# Side-chain changes in a minibinder against Rhizopus hydroxyacylglutathione hydrolase

Target, Rhizopus hydroxyacylglutathione hydrolase (possibly one domain of it): MIVKPVPCLQDNYAYLLLDQASKKAAVVDPVEPDNVFKALESYPDYTLSMILTTHHHYDHAGGNAKLLSKLSVPCYGGSNQVKAVTNVIKANETIRLGNIQIRALATAGHTMDHICYFAQENDDHAVFTGDW

Starting minibinder, 78 residues: LEEYGIIYEKGVLRLNEKGKDILKNPKKRKELMSKQEDKKVKRILLMLAYIEKLFKSMSKEEAKEAIKEYRKKLKEIQ

In silico complex, binder last:
């Protein structure tokens, strides 16, 4: 799997998570969707298929509605406070992105709805921690 | 952290081969935890233990216990 940081705002990042087998992508905390779409130009054979949101603060969830106005994809988050959430994900629940398994780690602390996303493809691992 | 094969940058935690071995080996994690004074490194080691326990959980009850244990241990290092 490929993890691509996308700088956003002054001191934030969105992340592209790319499944090489299926050519599907997930985006984490896409606060500036235009930056995300610009980054995707380097991966023209990939299709953005879901949003993963670590928590409801604007510098993480604030771009969800704008992204969804351009693409109809599931938007995951830990609670209904997450802007434009379509699928509330529970602790230890899993999502598949092609060959990548994504597991929700309940990590309340920074916010009560904070989720870390643990992505795994065989022996390759990434944890998207937000403001954990 | 990199000497342990753990890379944590700007909200993403990655593991190389040494880090994967630490994820799979409770004894190595315990040894590293006992040597660490850095709270950030301790938080990462607790996260890895939490991940391993969730992978081994066969039921919702086991997963709930893993979450409870993680939260308890996190409070102990603060």

The site consisted of target strands and neighboring loops. Binder strand 2 paired with the target backbone at Val127, helix 1 met target Asp123 and His125, and helices 3 and 4 covered a surface including target Leu105, Phe118 and Trp132.

All structures and binding outcomes here were predicted computationally, and none was measured. Each design was made from, and compared with, the best so far, called the reference. Changes always refer to the binder.

## Design 1

The change p.Tyr50Arg was predicted to bind far worse than the starting design. In helix 3, Tyr50 had hydrogen-bonded to the backbone of target Ala106. A flexible, charged arginine may have been a poor substitute in this setting, but the complex could not be modelled reliably.

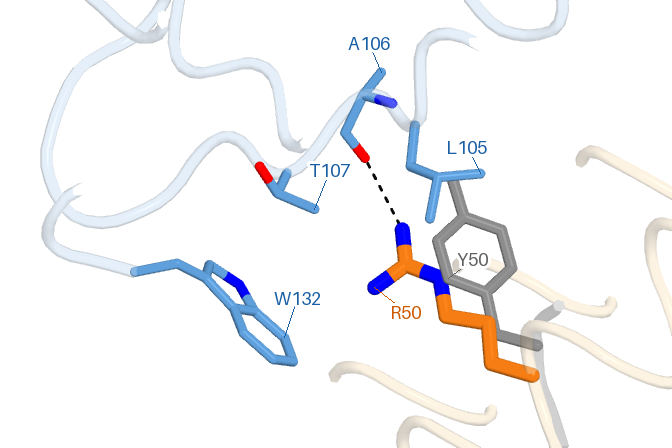
The change p.Tyr50Arg, with the old side chain gray, the new one orange, and target Leu105, Ala106, Thr107 and Trp132 blue. The close-ups each come from a single predicted structure, whose polar contacts are dashed; the text follows the consensus of the predictions, so the two can differ.

## Design 2

The combination p.Glu9Tyr + p.Arg14Met + p.Ile44His underperformed in silico. Binder Arg14 had formed a salt bridge with target Asp124, Ile44 had rested against target Trp132, and Glu9 had only grazed target Tyr15. Methionine cannot form that bridge, a plausible cost, although the new binding geometry was uncertain.

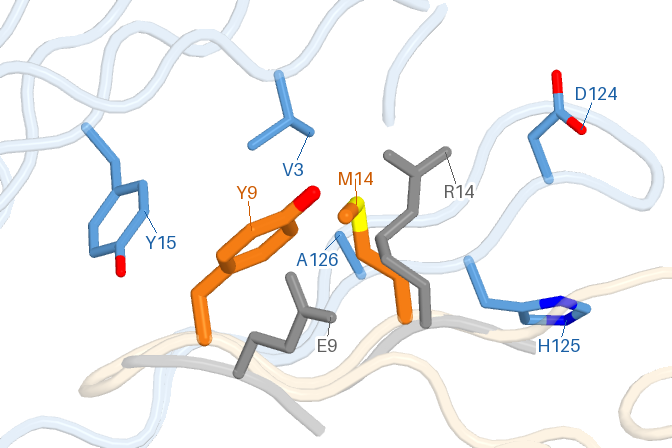
The changes p.Arg14Met and p.Glu9Tyr, with target Val3, Tyr15, Asp124, His125 and Ala126.

## Design 3

With p.Glu9Asp + p.Ile44Gln + p.Ile67Met, the design came out behind in the prediction. Binder Glu9 and Ile67 had made only marginal contacts, so the polar glutamine replacing Ile44 beside target Trp132 was one possible cause. No dependable arrangement emerged to test that idea.

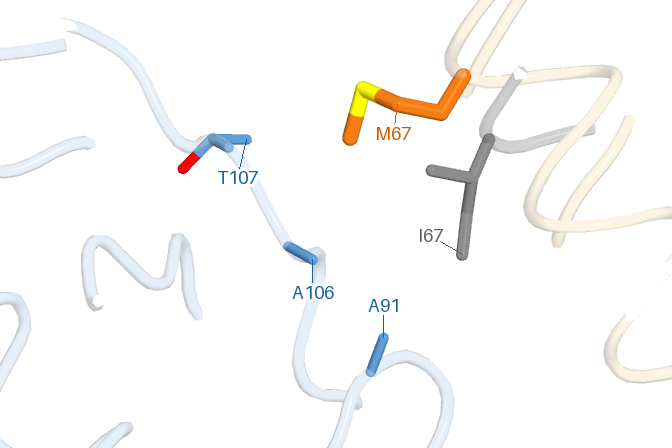
The change p.Ile67Met, with target Ala91, Ala106 and Thr107.

## Design 4

The set p.Arg43Ala + p.Leu54His + p.Tyr70Leu was computed to be unfavorable. Binder Arg43 and Tyr70 had both hydrogen-bonded to target Trp132, which the alanine and leucine side chains cannot do, although Leu70 and Leu74 now lay against it. His54 exchanged packing at target Asn92 for a faint contact with target Arg103. Lost hydrogen bonds, including that of binder Tyr50, may have outweighed the new packing.

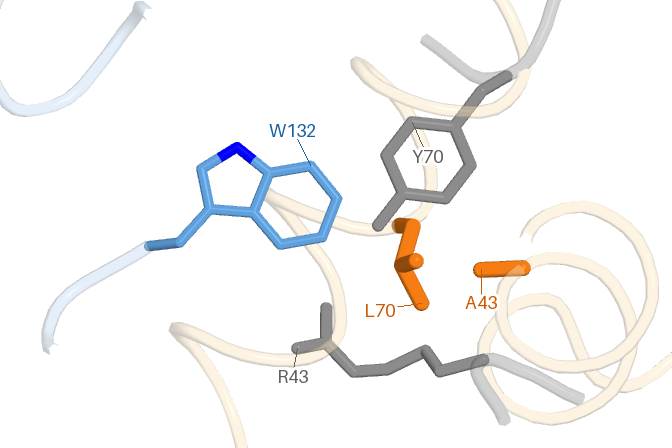
The changes p.Tyr70Leu and p.Arg43Ala near target Trp132, with the old binder superimposed on the new pose.

## Design 5

The change p.Glu9Val was computed to be roughly neutral, leaving the starting design as the reference. Both side chains merely brushed target Tyr15, suggesting that this strand 1 position contributed little. Elsewhere, binder Lys10 gained a salt bridge with target Asp11, while Leu15 lost its packing against target His125.

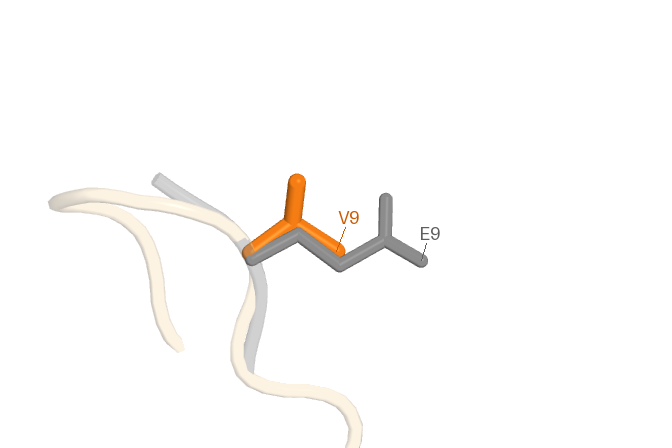
The change p.Glu9Val, with no target residue near enough to be drawn.

## Design 6

The change p.Lys20Tyr was predicted to stabilize the complex, and this design became the reference. In helix 1, lysine had touched target Asp123 and His125 and hydrogen-bonded to the Asp123 backbone. Tyrosine kept only the His125 contact, but binder Leu15 gained backbone hydrogen bonding to that histidine. The aromatic ring may have seated the histidine so that strand pairing could extend.

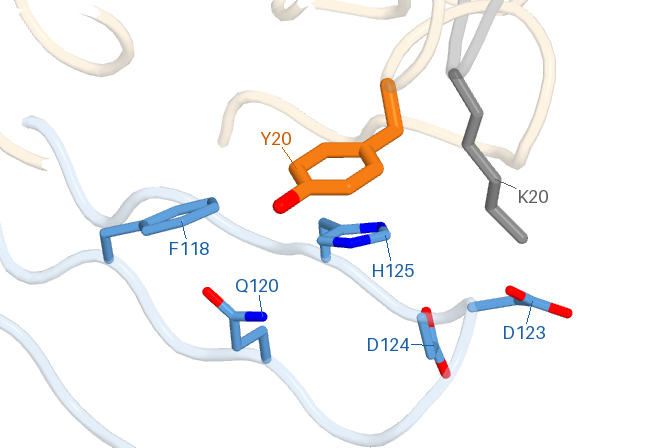
The change p.Lys20Tyr, with target Phe118, Gln120, Asp123, Asp124 and His125.

## Design 7

On the new reference, p.Tyr50Arg came out about level in the prediction and was not kept. Arginine left target Ala106 for target Trp132, and binder Tyr70 lost its hydrogen bond to that tryptophan. Gains elsewhere may have compensated, including binder Tyr20 against target Phe118 and Ile51 against target Val127.

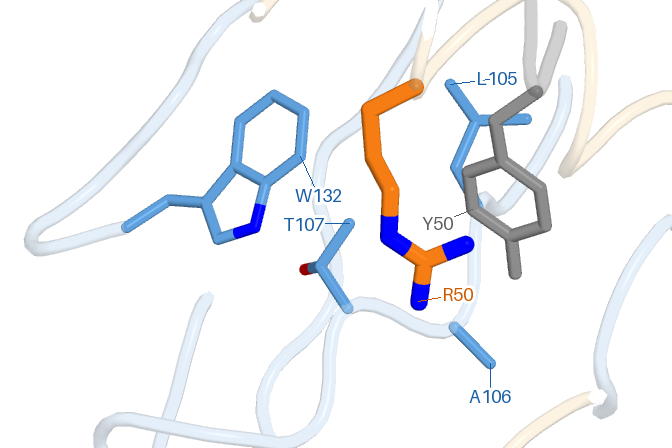
The change p.Tyr50Arg, with target Leu105, Ala106, Thr107 and Trp132.

## Design 8

The combination p.Ile51Met + p.Ile67Lys + p.Tyr70Gly + p.Arg71Ile was predicted to destabilize the complex severely. Binder Ile51 had contacted target Leu105 and Phe118, Ile67 target Ala106, and Tyr70 target Thr107 and Trp132, while Arg71 was peripheral. Glycine removes a side chain and tends to weaken helices, so helix 4 may have suffered, but the binder could not be placed with confidence.

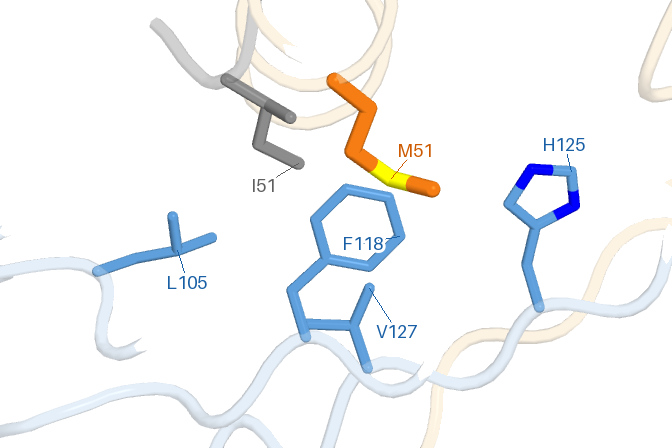
The change p.Ile51Met, with target Leu105, Phe118, His125 and Val127.

## Design 9

The set p.Leu13Ser + p.Arg14Lys + p.Leu15Tyr fell far behind in the prediction. Both strand 2 leucines had combined backbone pairing with packing, at target Val127 and His125, while Arg14 bridged to target Asp124. Lysine preserved the charge, but a small polar serine and a bulky tyrosine may have spoiled the fit. The new contacts remained unresolved.

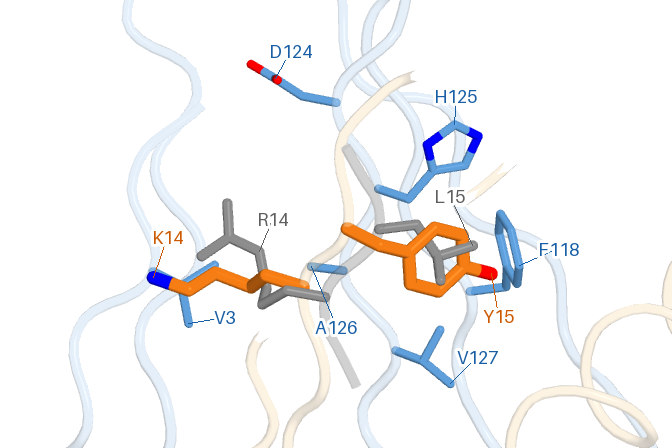
The changes p.Leu15Tyr and p.Arg14Lys, with target Val3, Phe118 and Asp124 through Val127.

## Design 10

A design carrying p.Arg14Tyr + p.Tyr20Arg + p.Arg43Met was predicted to bind worse. Binder Tyr14 still lay against target Val3 and Ala126 but lacked the salt bridge, and Met43 touched target Trp132 without a hydrogen bond. Arg20 reproduced the contacts of the original lysine. Packing largely survived, which pointed toward lost polar interactions as a cause.

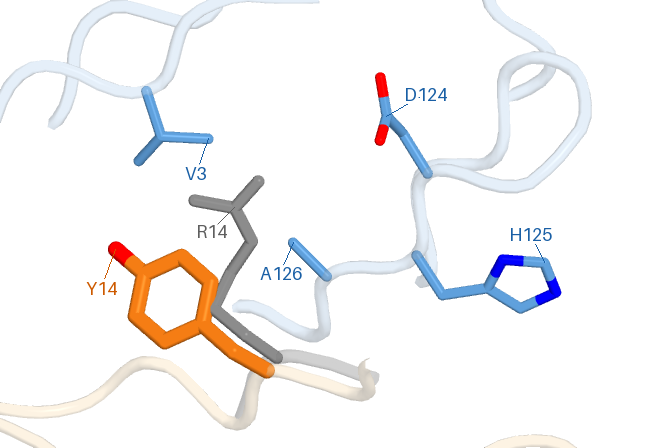
The change p.Arg14Tyr, with target Val3, Asp124, His125 and Ala126.

## Design 11

The combination p.Ser57Ala + p.Ala63Arg + p.Ile67Tyr outperformed the reference in silico and replaced it. In helix 4, Arg63 reached target Ala91 where alanine had made no lasting contact, and position 67 moved from target Ala106 to Gly109. Ala57, like serine, only skimmed target Asn92. The larger side chains may have broadened the interface, though contacts also shifted elsewhere: binder Glu17 gained a backbone hydrogen bond to target Asp123, and Tyr50 lost its bond to target Ala106.

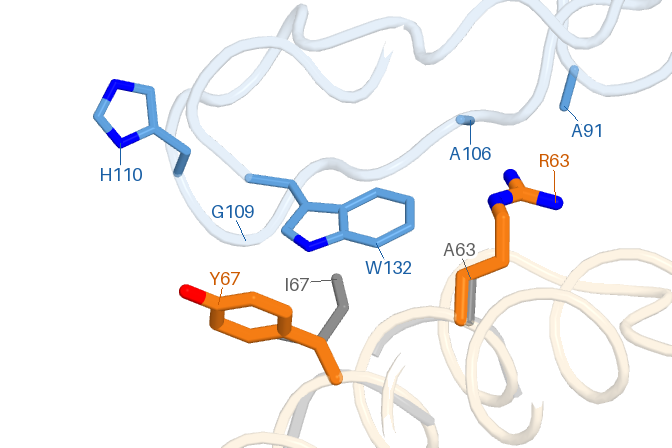
The changes p.Ile67Tyr and p.Ala63Arg near target Ala91, Ala106, Gly109, His110 and Trp132, with the old binder superimposed on the new pose.

## Design 12

In this background, p.Tyr50Arg was computed to be strongly unfavorable. Tyrosine had lain against target Thr107 and Trp132, whereas arginine scarcely reached Thr107. Binder Ile51 also lost target Phe118 and Tyr67 lost target Gly109, suggesting that both helices had loosened from the site.

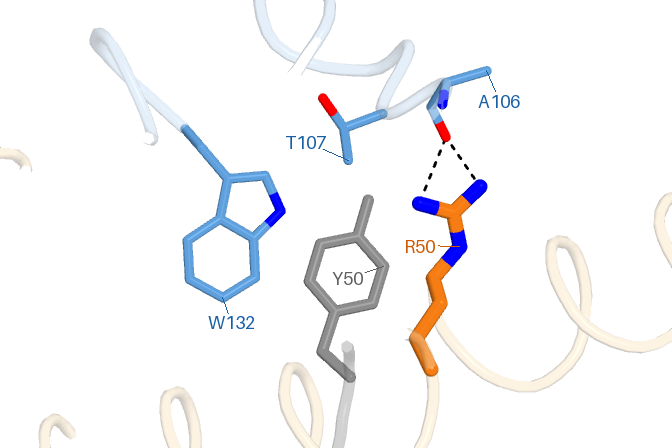
The change p.Tyr50Arg, with target Ala106, Thr107 and Trp132.

## Design 13

The set p.Glu17Gln + p.Leu23Met + p.Met58Thr came out ahead in the prediction and was carried forward. Glutamine kept the backbone hydrogen bond to target Asp123 while removing a negative charge beside that aspartate. Binder Met23 settled against target Phe118, which leucine had hardly reached, and position 58 made no persistent contact before or after. Less repulsion and better hydrophobic contact were both plausible contributors.

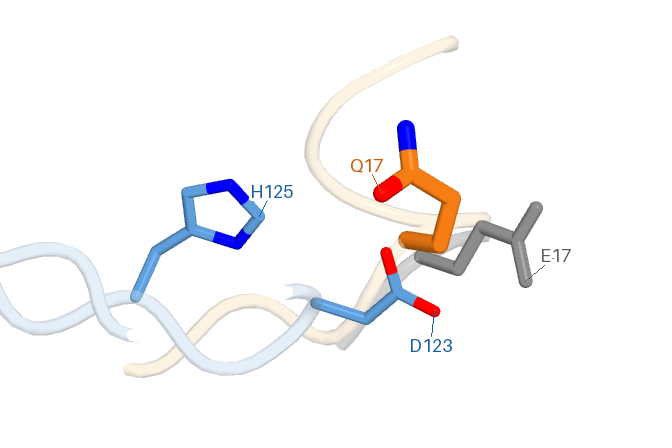
The change p.Glu17Gln, with target Asp123 and His125.

## Design 14

With p.Leu13Met + p.Lys40Arg + p.Val41Ser + p.Tyr50Arg, the design was predicted to bind better and became the reference. Binder Met13 preserved the pairing and packing at target Val127, and positions 40 and 41 stayed out of regular contact. Arg50 retained the tyrosine's contacts with target Thr107 and Trp132 and added a hydrogen bond to the target Ala108 backbone. Alone, this arginine had been neutral or much worse, so its fit probably depended on the surrounding sequence, and no single change could be credited.

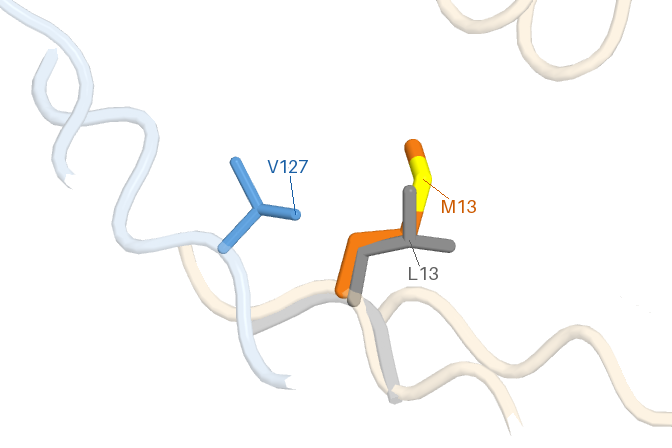
The change p.Leu13Met, with target Val127.

## Design 15

The combination p.Met13Leu + p.Gln17Glu + p.Arg50Leu underperformed in silico and was set aside. Binder Leu13 kept the contacts with target Val127, but Glu17 again put a like charge near target Asp123. Leu50 retained only target Trp132, and binder Gly11 lost its backbone pairing with target Thr129. Renewed repulsion and lost hydrogen bonds may both have mattered.

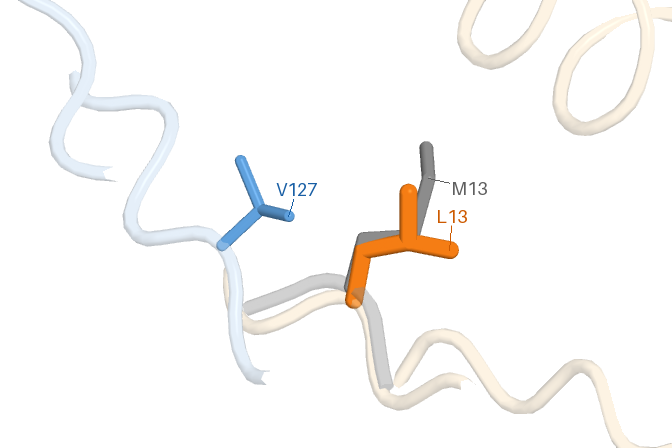
The change p.Met13Leu, with target Val127.

## Design 16

The set p.Val12Ile + p.Arg14Asp + p.Tyr70Pro was predicted to destabilize the complex greatly. Binder Ile12 kept valine's contacts with target Tyr15 and Phe128 and added target Val3. However, Asp14 reversed the charge that had paired with target Asp124, and Pro70 lost target Trp132. Proline may also have distorted helix 4, and binder Arg50 let go of target Thr107 and Ala108.

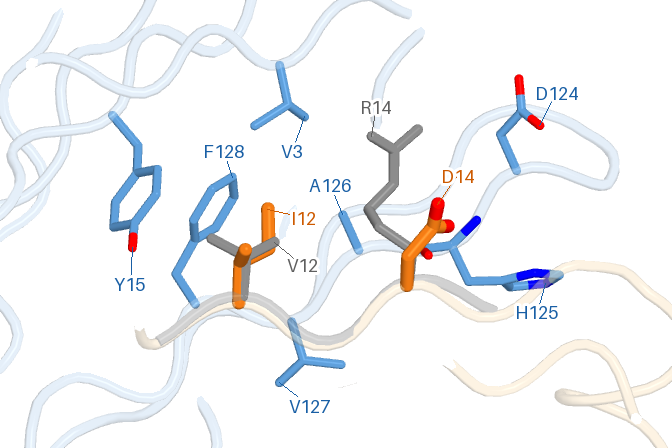
The changes p.Val12Ile and p.Arg14Asp, with target Val3, Tyr15 and Asp124 through Phe128.

## Final design and preferences of the target

Design 14 was the best overall. It was predicted to bind far better than the starting design, with a confidently modelled interface.

Final sequence: LEEYGIIYEKGVMRLNQKGYDIMKNPKKRKELMSKQEDKRSKRILLMLARIEKLFKATSKEERKEAYKEYRKKLKEIQ

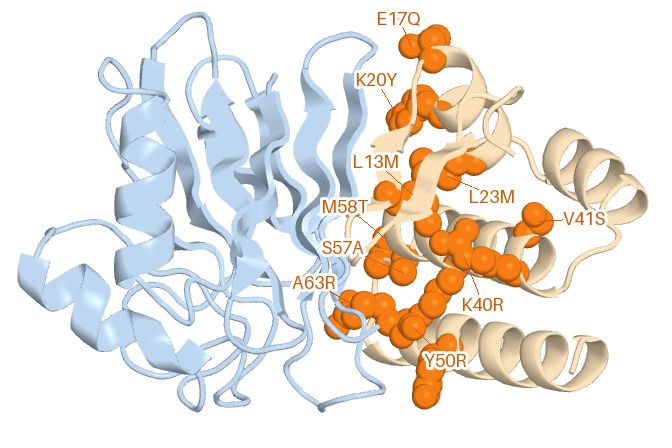
The final complex, with the target pale blue, the binder pale orange, and side chains differing from the start as orange spheres.

The predictions favored a binder whose backbone paired with target Thr129, Val127 and His125 through Gly11, Met13 and Leu15, with hydrophobic side chains at binder positions 12, 13 and 15. Near the acidic target residues Asp123 and Asp124, they favored arginine at 14, neutral glutamine at 17 and tyrosine at 20, the only improvement isolated by a single change.

Nonpolar binder residues Met23, Ile51, Leu54 and Phe55 covered the target Leu105 and Phe118 patch, while Met47 and Tyr70 engaged target Trp132. Large side chains at binder positions 63 and 67 reached the adjoining loops. Position 50 suited tyrosine, with arginine fitting only in some backgrounds.

The predictions argued against acidic residues at binder positions 14 and 17, small polar or oversized replacements for the hydrophobic residues of strand 2, and loss of Tyr70, especially to glycine or proline. Each of these cautions was inferred from changes made in combination.